The target was an HTH cro/C1-type domain-containing protein from Herpetosiphon.

Target sequence: MSKRIFRNNLDEIMWRRKIQVTDLSKLTNISQSRISAIKNNPYINLTSDTIARFCEALGISLADFGDLVEIEENPESKIELAHLTAA

Starting nanobody, numbered sequentially along the chain: QVQLVESGGGLVQAGGSLRLSCAASGFTVRSATMWWYRQAPGKEREWVAAISARRGTTWYADSVKGRFTISRDNAKNTVYLQMNSLKPEDTAVYYCNVYLSSGSLRGADYWGQGTQVTVSA

Co-folded model of the target and the binder:
Amino acid sequence: MSKRIFRNNLDEIMWRRKIQVTDLSKLTNISQSRISAIKNNPYINLTSDTIARFCEALGISLADFGDLVEIEENPESKIELAHLTAA
Amino acid sequence: QVQLVESGGGLVQAGGSLRLSCAASGFTVRSATMWWYRQAPGKEREWVAAISARRGTTWYADSVKGRFTISRDNAKNTVYLQMNSLKPEDTAVYYCNVYLSSGSLRGADYWGQGTQVTVSA
């Protein structure tokens, strides 16, 4: 049985646009530590407000910001997924 | 065909002012977040200022805040960077940039050719 989870592209976007964590923090009014966490864990849980702030600040669509990816749902995957999606 | 053309660069003494222009075609500046970047010789390109689509919220890098002002003229489809109190460390090629997406997984960045700003001591 497979399941779909959201994977954000923030790290790639920041790298391509040459935007630092400090810059993006000013653009979004999101803390530097939160941005670093999101950048370093593409499966981290995000609020709709956080997603909107990134998309508005970066001038990108929701489709640019991330993808739905499929994973297999089994006992090992559930343990791994819980660790990946922990805020 | 998206095109950005910067102008207004030049040589200026420290403490002086310049206004850069970015004339855009192929899209409407009112509907896009517009960006200024700069690249000094031997350095990585760095972000300088941005102005948001529609509302026109502005953001600045710490190194230029209080000295530089980004603005746009929707009727002329042009974005400006007013640079005051210029310092030798502001010497760089300045680039206008826009990122445009049509709802595909990935959009594309568009860059102008750049305009040289040189600030002498």
């Amino acid at each position: 049985m497979s399941k779909r989870i959201f994977r954000n592209n923030l790290d790639e976007i920041m790298w391509r646009r040459k935007i630092q964590v400090t810059d993006l923090s000013k653009l979004t009014n999101i803390s530097q530590s939160r941005i670093s966490a999101i950048k370093n864990n593409p499966y981290i849980n995000l609020t709709s407000d956080t997603i909107a702030r990134f998309c508005e600040a970066l001038g990108i669509s929701l489709a640019d910001f991330g993808d739905l990816v499929e994973i297999e749902e089994n006992p090992e995957s559930k343990i791994e997924l819980a660790h990946l999606t922990a805020a | 065909q998206v095109q950005l053309v910067e102008s207004g660069g030049g040589l200026v003494q420290a403490g002086g002012s310049l206004r850069l222009s970015c004339a855009a075609s192929g899209f409407t500046v009112r509907s896009a977040t517009m960006w200024w970047y700069r690249q000094a010789p031997g350095k990585e390109r760095e972000w300088v200022a941005a102005i948001s689509a529609r509302r026109g919220t502005t953001w600045y890098a710490d190194s230029v805040k209080g000295r530089f002002t980004i603005s746009r003229d929707n009727a002329k489809n042009t974005v400006y960077l007013q640079m005051n109190s210029l310092k030798p460390e502001d010497t760089a090629v300045y680039y206008c940039n826009v990122y445009l997406s049509s709802g595909s997984l990935r959009g594309a960045d568009y860059w102008g050719q750049g305009t040289q700003v040189t600030v002498s001591a």

Nothing was assayed; all structures and effects on binding were predicted by a model.

## Mutant 1: positions 99, 106 and 109

The binder's CDR3 received three substitutions: tyrosine 99 to threonine, arginine 106 to serine and aspartate 109 to threonine. Tyr99 had rested against the target's Arg17, Ile60 and Asp64, hydrogen-bonding to the last. Arg106 had grazed Asp64, and Asp109 had formed salt bridges with target Arg16 and Arg17.

Here is what the model predicted for the set: lower affinity than the starting design, which remained the incumbent. No reliable pose emerged. Losing both an aromatic ring and a complementary charge may have been responsible.

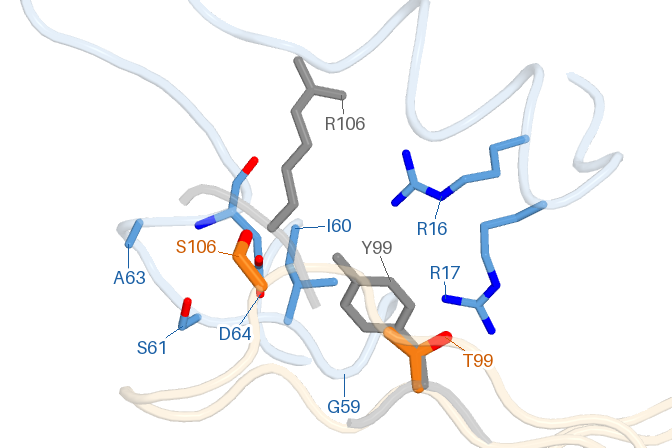
Tyrosine 99 to threonine and arginine 106 to serine, overlaid on the earlier pose, with old side chains gray, new ones orange and target residues, including Arg16, Arg17 and Asp64, blue. Only one of the repeated predictions is pictured each time, with dashes for its possible hydrogen bonds; the text follows the consensus of the predictions, so the two can differ.

## Mutant 2: position 35

The substitution was tryptophan 35 to isoleucine, in CDR1, where the indole had lain against target Arg17, Ile19, Leu27 and Leu58.

Following this change, the target was expected to be bound less well than by the incumbent. The mutant could not be placed with confidence, but isoleucine was probably too small to cover this largely nonpolar patch.

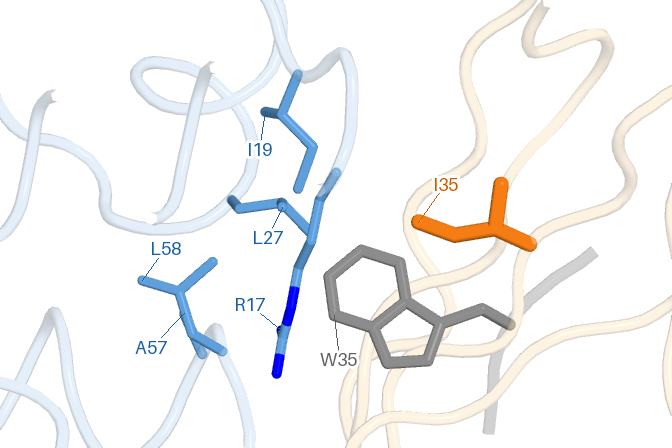
Tryptophan 35 to isoleucine, with target Arg17, Ile19, Leu27 and Leu58.

## Mutant 3: positions 50, 105 and 107

Alanine 50 to glycine in CDR2 accompanied leucine 105 to tyrosine and glycine 107 to arginine in CDR3. Ala50 had made no lasting contact, Leu105 had brushed target Ala63 and Asp64, and the Gly107 backbone had hydrogen-bonded to Asp64.

This mutant was predicted to bind less strongly, and its pose was uncertain. A side chain at 107 might have disturbed the backbone bond, although no substitution was isolated.

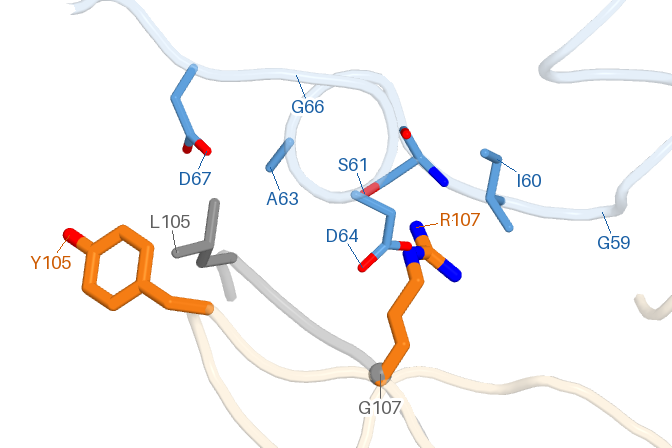
Glycine 107 to arginine and leucine 105 to tyrosine, overlaid on the earlier pose, with target Ser61, Ala63 and Asp64.

## Mutant 4: positions 99, 101 and 107

This mutant combined tyrosine 99 to tryptophan, serine 101 to glycine and glycine 107 to asparagine. Tyr99 and Gly107 had both hydrogen-bonded to target Asp64, while Ser101 had lightly touched that residue and Ser61.

The computed effect on the binder was a fall in affinity. No dependable complex was obtained. All three substitutions surrounded the same carboxylate and may together have spoiled the loop's fit around it.

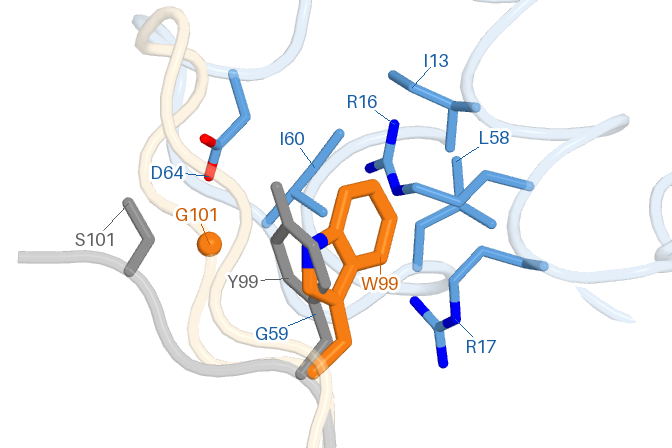
Tyrosine 99 to tryptophan and serine 101 to glycine, overlaid on the earlier pose, with target Arg17, Ile60 and Asp64.

## Mutant 5: position 101

Serine 101 to aspartate was tried alone, replacing a side chain that had just reached target Ser61 and Asp64.

After the substitution, the target was predicted to be held less well than by the incumbent. The new contacts were unresolved. Aspartate plausibly brought extra bulk and a repelling charge too close to Asp64.

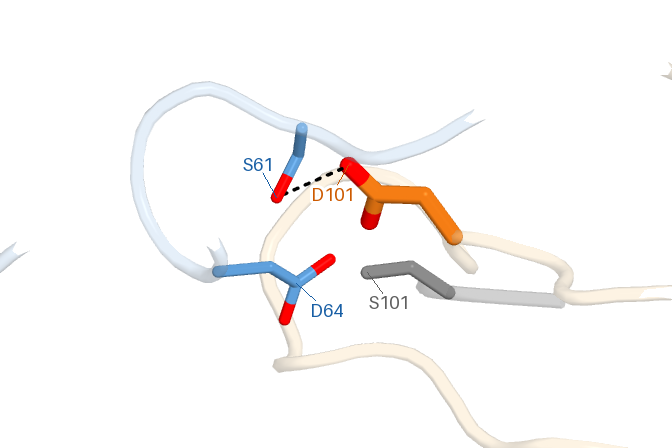
Serine 101 to aspartate, with target Ser61 and Asp64.

## Mutant 6: positions 99, 105 and 109

The substitutions were tyrosine 99 to lysine, leucine 105 to valine and aspartate 109 to tyrosine. On the target, Tyr99 had contacted Arg17, Ile60 and Asp64, Leu105 had skimmed Ala63 and Asp64, and Asp109 had paired with Arg16 and Arg17.

The mutant was modelled as binding less strongly, with no convincing pose. Removing an acid and adding a base near the target's arginines probably made a poor electrostatic match, though the effects could not be separated.

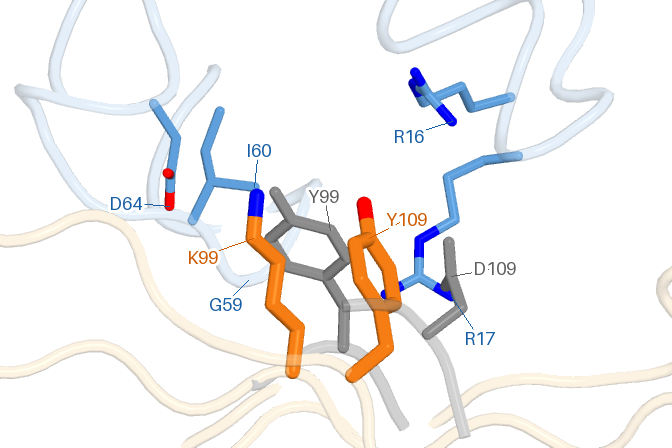
Tyrosine 99 to lysine and aspartate 109 to tyrosine, with target Arg16, Arg17 and Asp64.

## Mutant 7: position 33

Threonine 33 to valine altered a CDR1 residue that had made only glancing contact with target Glu56, Ala57 and Gly59.

Here is what the substitution did in the model: it raised affinity, and the mutant became the incumbent. Val33 settled against target Gly59. Valine resembles threonine in shape but has a methyl in place of the hydroxyl, so it probably cost less to bury.

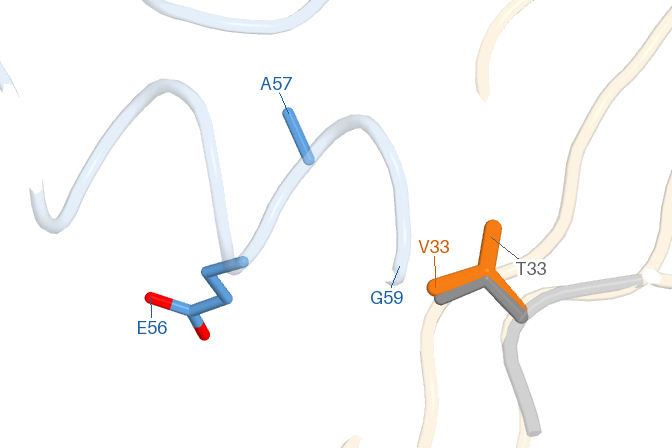
Threonine 33 to valine, with target Glu56, Ala57 and Gly59.

## Mutant 8: position 105

With Val33 carried forward, leucine 105 to glycine removed a side chain that had grazed target Ser61 and Ala63.

Following this change, the target was expected to be bound about as well as by the incumbent, which was retained. Gly105 lightly touched the same residues and Asp64, and binder Ser101 gained a hydrogen bond to Asp64. The leucine apparently contributed little.

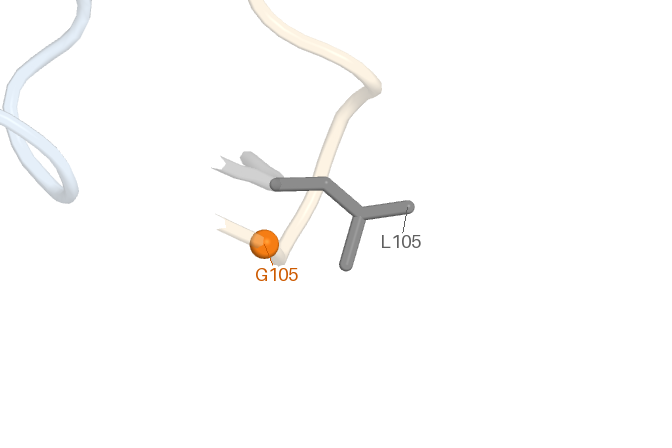
Leucine 105 to glycine, with no target residue near enough to draw.

## Mutant 9: position 108

Alanine 108 to serine added a hydroxyl to a CDR3 residue without steady target contact.

The mutant was predicted to bind about as strongly and was not kept. Ser108 also found no lasting partner on the target, which probably explained the indifference.

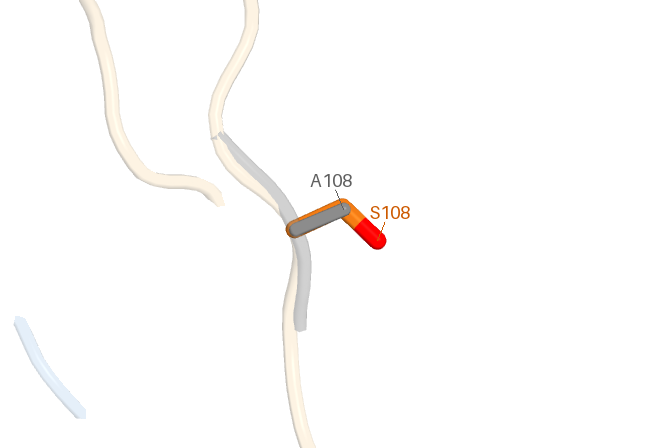
Alanine 108 to serine, with no target residue near enough to draw.

## Mutant 10: positions 99, 101 and 106

Tyrosine 99 to arginine, serine 101 to histidine and arginine 106 to phenylalanine came together. In the incumbent, Tyr99 engaged target Ile60 and Asp64, and Ser101 brushed Ser61 and Asp64. Arg106 lay against target Asp64, hydrogen-bonded to the Ala63 backbone and formed a salt bridge with Asp67.

The effect was a large drop in predicted affinity, and no trustworthy pose remained. Phenylalanine can reproduce neither polar interaction of Arg106, but the other substitutions may have mattered as much.

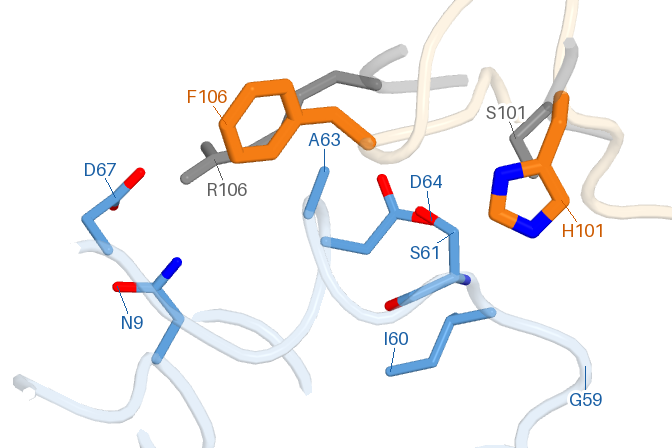
Arginine 106 to phenylalanine and serine 101 to histidine, overlaid on the earlier pose, with target Ala63, Asp64 and Asp67.

## Mutant 11: position 101

Serine 101 to leucine placed a branched hydrocarbon where the serine had skirted target Ser61 and Asp64.

With leucine in place, the target was predicted to be bound far less well than by the incumbent. The complex could not be modelled reliably. Leucine probably crowded a confined polar site while offering it no side-chain hydrogen bond.

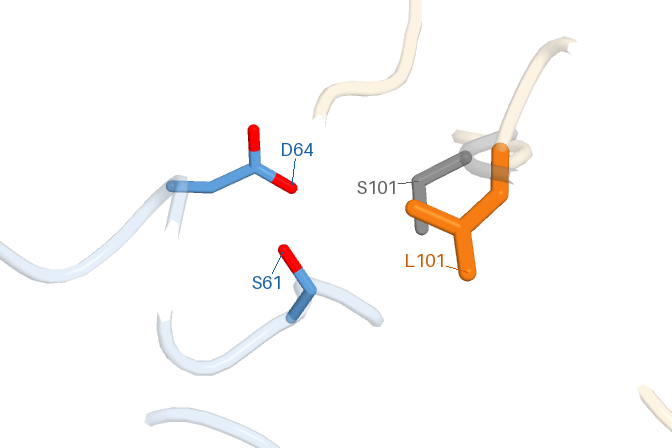
Serine 101 to leucine, with target Ser61 and Asp64.

## Mutant 12: position 105

Leucine 105 to phenylalanine enlarged a residue in marginal contact with target Ser61 and Ala63.

The mutant was expected to bind about as strongly, and the incumbent stood. Phe105 made no persistent contact. Since glycine had also been tolerated, this side chain probably lay mostly outside the interface.

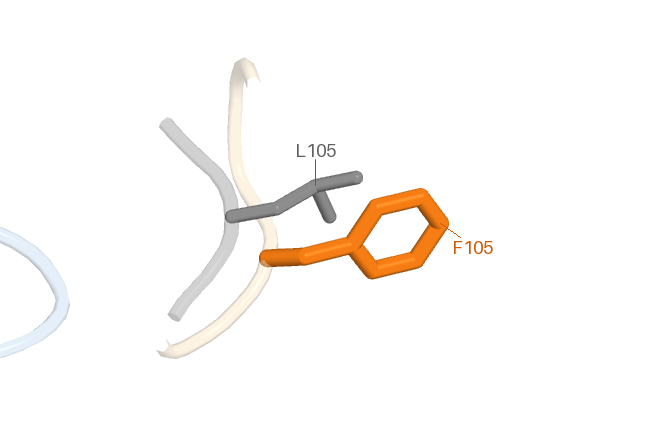
Leucine 105 to phenylalanine, with no target residue near enough to draw.

## Mutant 13: position 101

Serine 101 to phenylalanine introduced a ring where the serine had lightly met target Ser61 and Asp64.

Here is what this did to the computed affinity: it lowered it sharply. No secure pose was found. As with leucine, lack of room was a likely cause, suggesting that a residue with only faint contacts can still be tightly constrained.

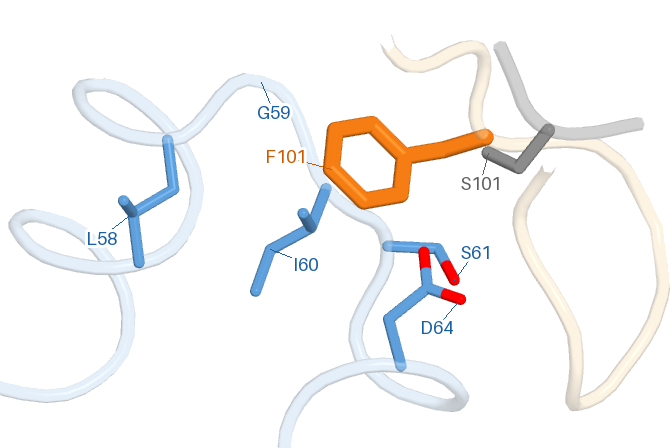
Serine 101 to phenylalanine, overlaid on the earlier pose, with target Gly59, Ser61 and Asp64.

## Mutant 14: position 99

Tyrosine 99 to serine was made alone. The tyrosine had leaned on target Ile60 and Asp64 and hydrogen-bonded to the latter.

Following the substitution, the target was expected to be bound less well than by the incumbent. The geometry was uncertain. Serine kept a hydroxyl but presumably lacked both the reach and the packing surface of the ring.

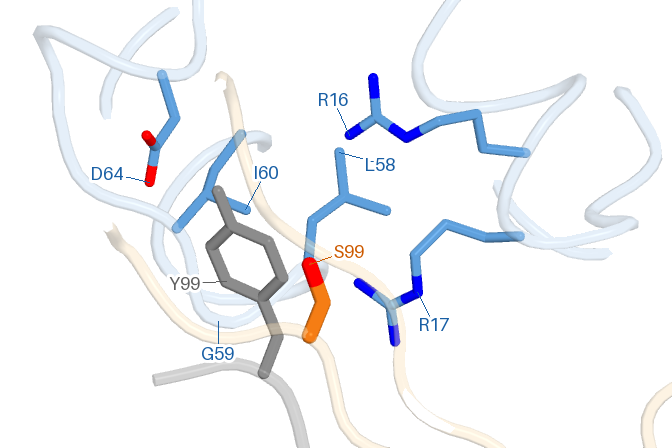
Tyrosine 99 to serine, with target Arg17, Ile60 and Asp64.

## Mutant 15: positions 59, 105 and 108

Tryptophan 59 to valine in CDR2 joined leucine 105 to glycine and alanine 108 to serine. Binder Trp59 had hydrogen-bonded to the backbone of target Lys26 and rested on Leu27. Leu105 had grazed target Ser61 and Ala63, while Ala108 had no steady partner.

This mutant was predicted to bind far more strongly and became the incumbent. Val59 nestled against target Lys26 and Leu27, and the Gly105 backbone hydrogen-bonded to Ser61; Ser108 remained unengaged. Binder Tyr37 and Trp47 gained contact with target Lys18. Against this, binder Trp35 lost Leu27, and target Lys26 lost its salt bridge to binder Asp62 and came near the like charge of binder Lys65.

The substitutions at 105 and 108 had each been about neutral alone, which suggested that the smaller residue at 59 let the binder seat differently. Val59 was never tried alone, however, so the gain may have required the combination.

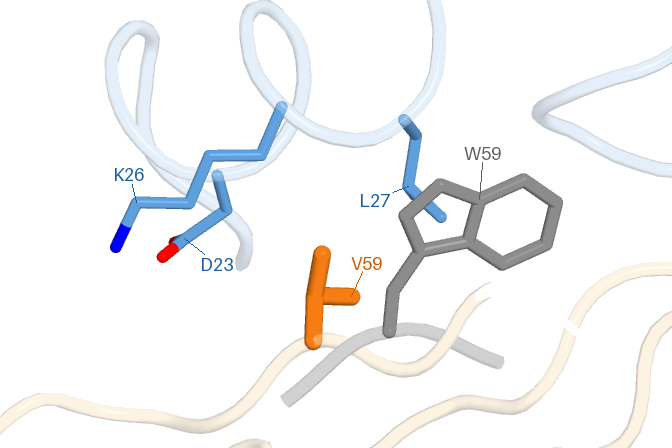
Tryptophan 59 to valine, with target Asp23, Lys26 and Leu27.

## Mutant 16: position 33

Valine 33 to lysine replaced a side chain that sat against target Leu58 and Gly59 in the new incumbent.

The predicted effect was a steep loss of affinity, with no credible pose. A long, charged residue probably could not be buried at a site where valine had been preferred even to threonine.

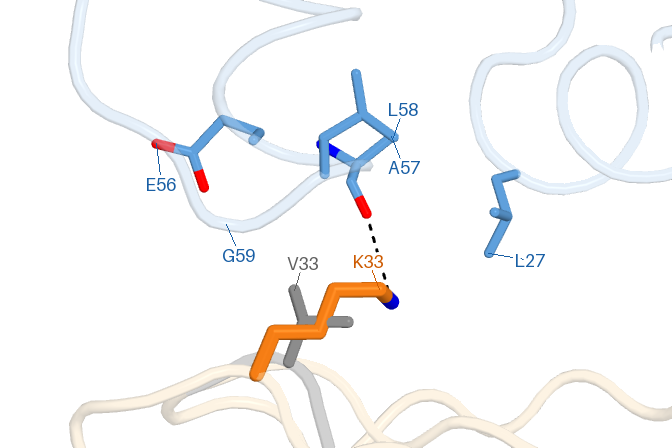
Valine 33 to lysine, with target Glu56, Leu58 and Gly59.

## Mutant 17: position 55

Arginine 55 to serine removed a CDR2 charge that had made no steady target contact.

After this change, the target was predicted to be bound better than by the incumbent, and the substitution was kept. Ser55 made no lasting contact either, so the contacts did not explain the gain.

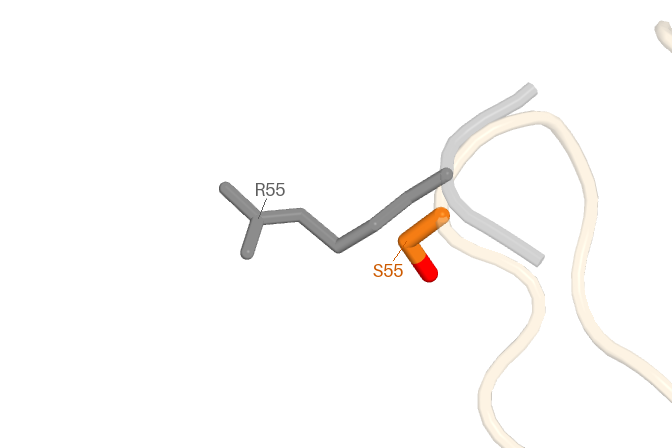
Arginine 55 to serine, with no target residue near enough to draw.

## The resulting design

Mutant 17 was the best overall, carrying Val33, Ser55, Val59, Gly105 and Ser108. It was predicted to bind far better than the starting nanobody, with moderate confidence in the modelled interface.

Final sequence: QVQLVESGGGLVQAGGSLRLSCAASGFTVRSAVMWWYRQAPGKEREWVAAISARSGTTVYADSVKGRFTISRDNAKNTVYLQMNSLKPEDTAVYYCNVYLSSGSGRGSDYWGQGTQVTVSA

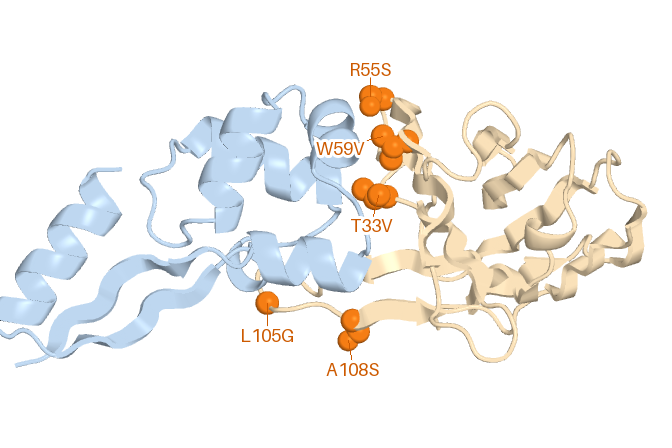
The final complex, with the target pale blue, the binder pale orange and side chains that differ from the start as orange spheres.

## What the predictions favored

The predictions favored a binder that engaged both Arg17 and Asp64 of the target. Arg17 was met by the aromatic Trp35 and Tyr37, a hydrogen bond from Asn97 and the negative charge of Asp109. Asp64 took hydrogen bonds from Tyr99, Ser101 and the Gly107 backbone, while the nearby Arg106 paired with target Asp67. Single substitutions supported large rings at binder positions 35 and 99 and a small, neutral, polar residue at 101; positions 106, 107 and 109 were changed only in combinations.

Around these contacts, compact nonpolar residues did well: Val33 against target Leu58 and Gly59 and, alongside Gly105 and Ser108, Val59 against the target helix bearing Asp23, Lys26 and Leu27. Framework Trp47 covered target Lys18, Ile19 and Asp23. Binder positions 105 and 108 tolerated the single changes tried, and serine was preferred to arginine at 55. The changes to avoid, by these predictions, were lysine at 33, smaller side chains at 35 or 99, and bulk or negative charge at 101.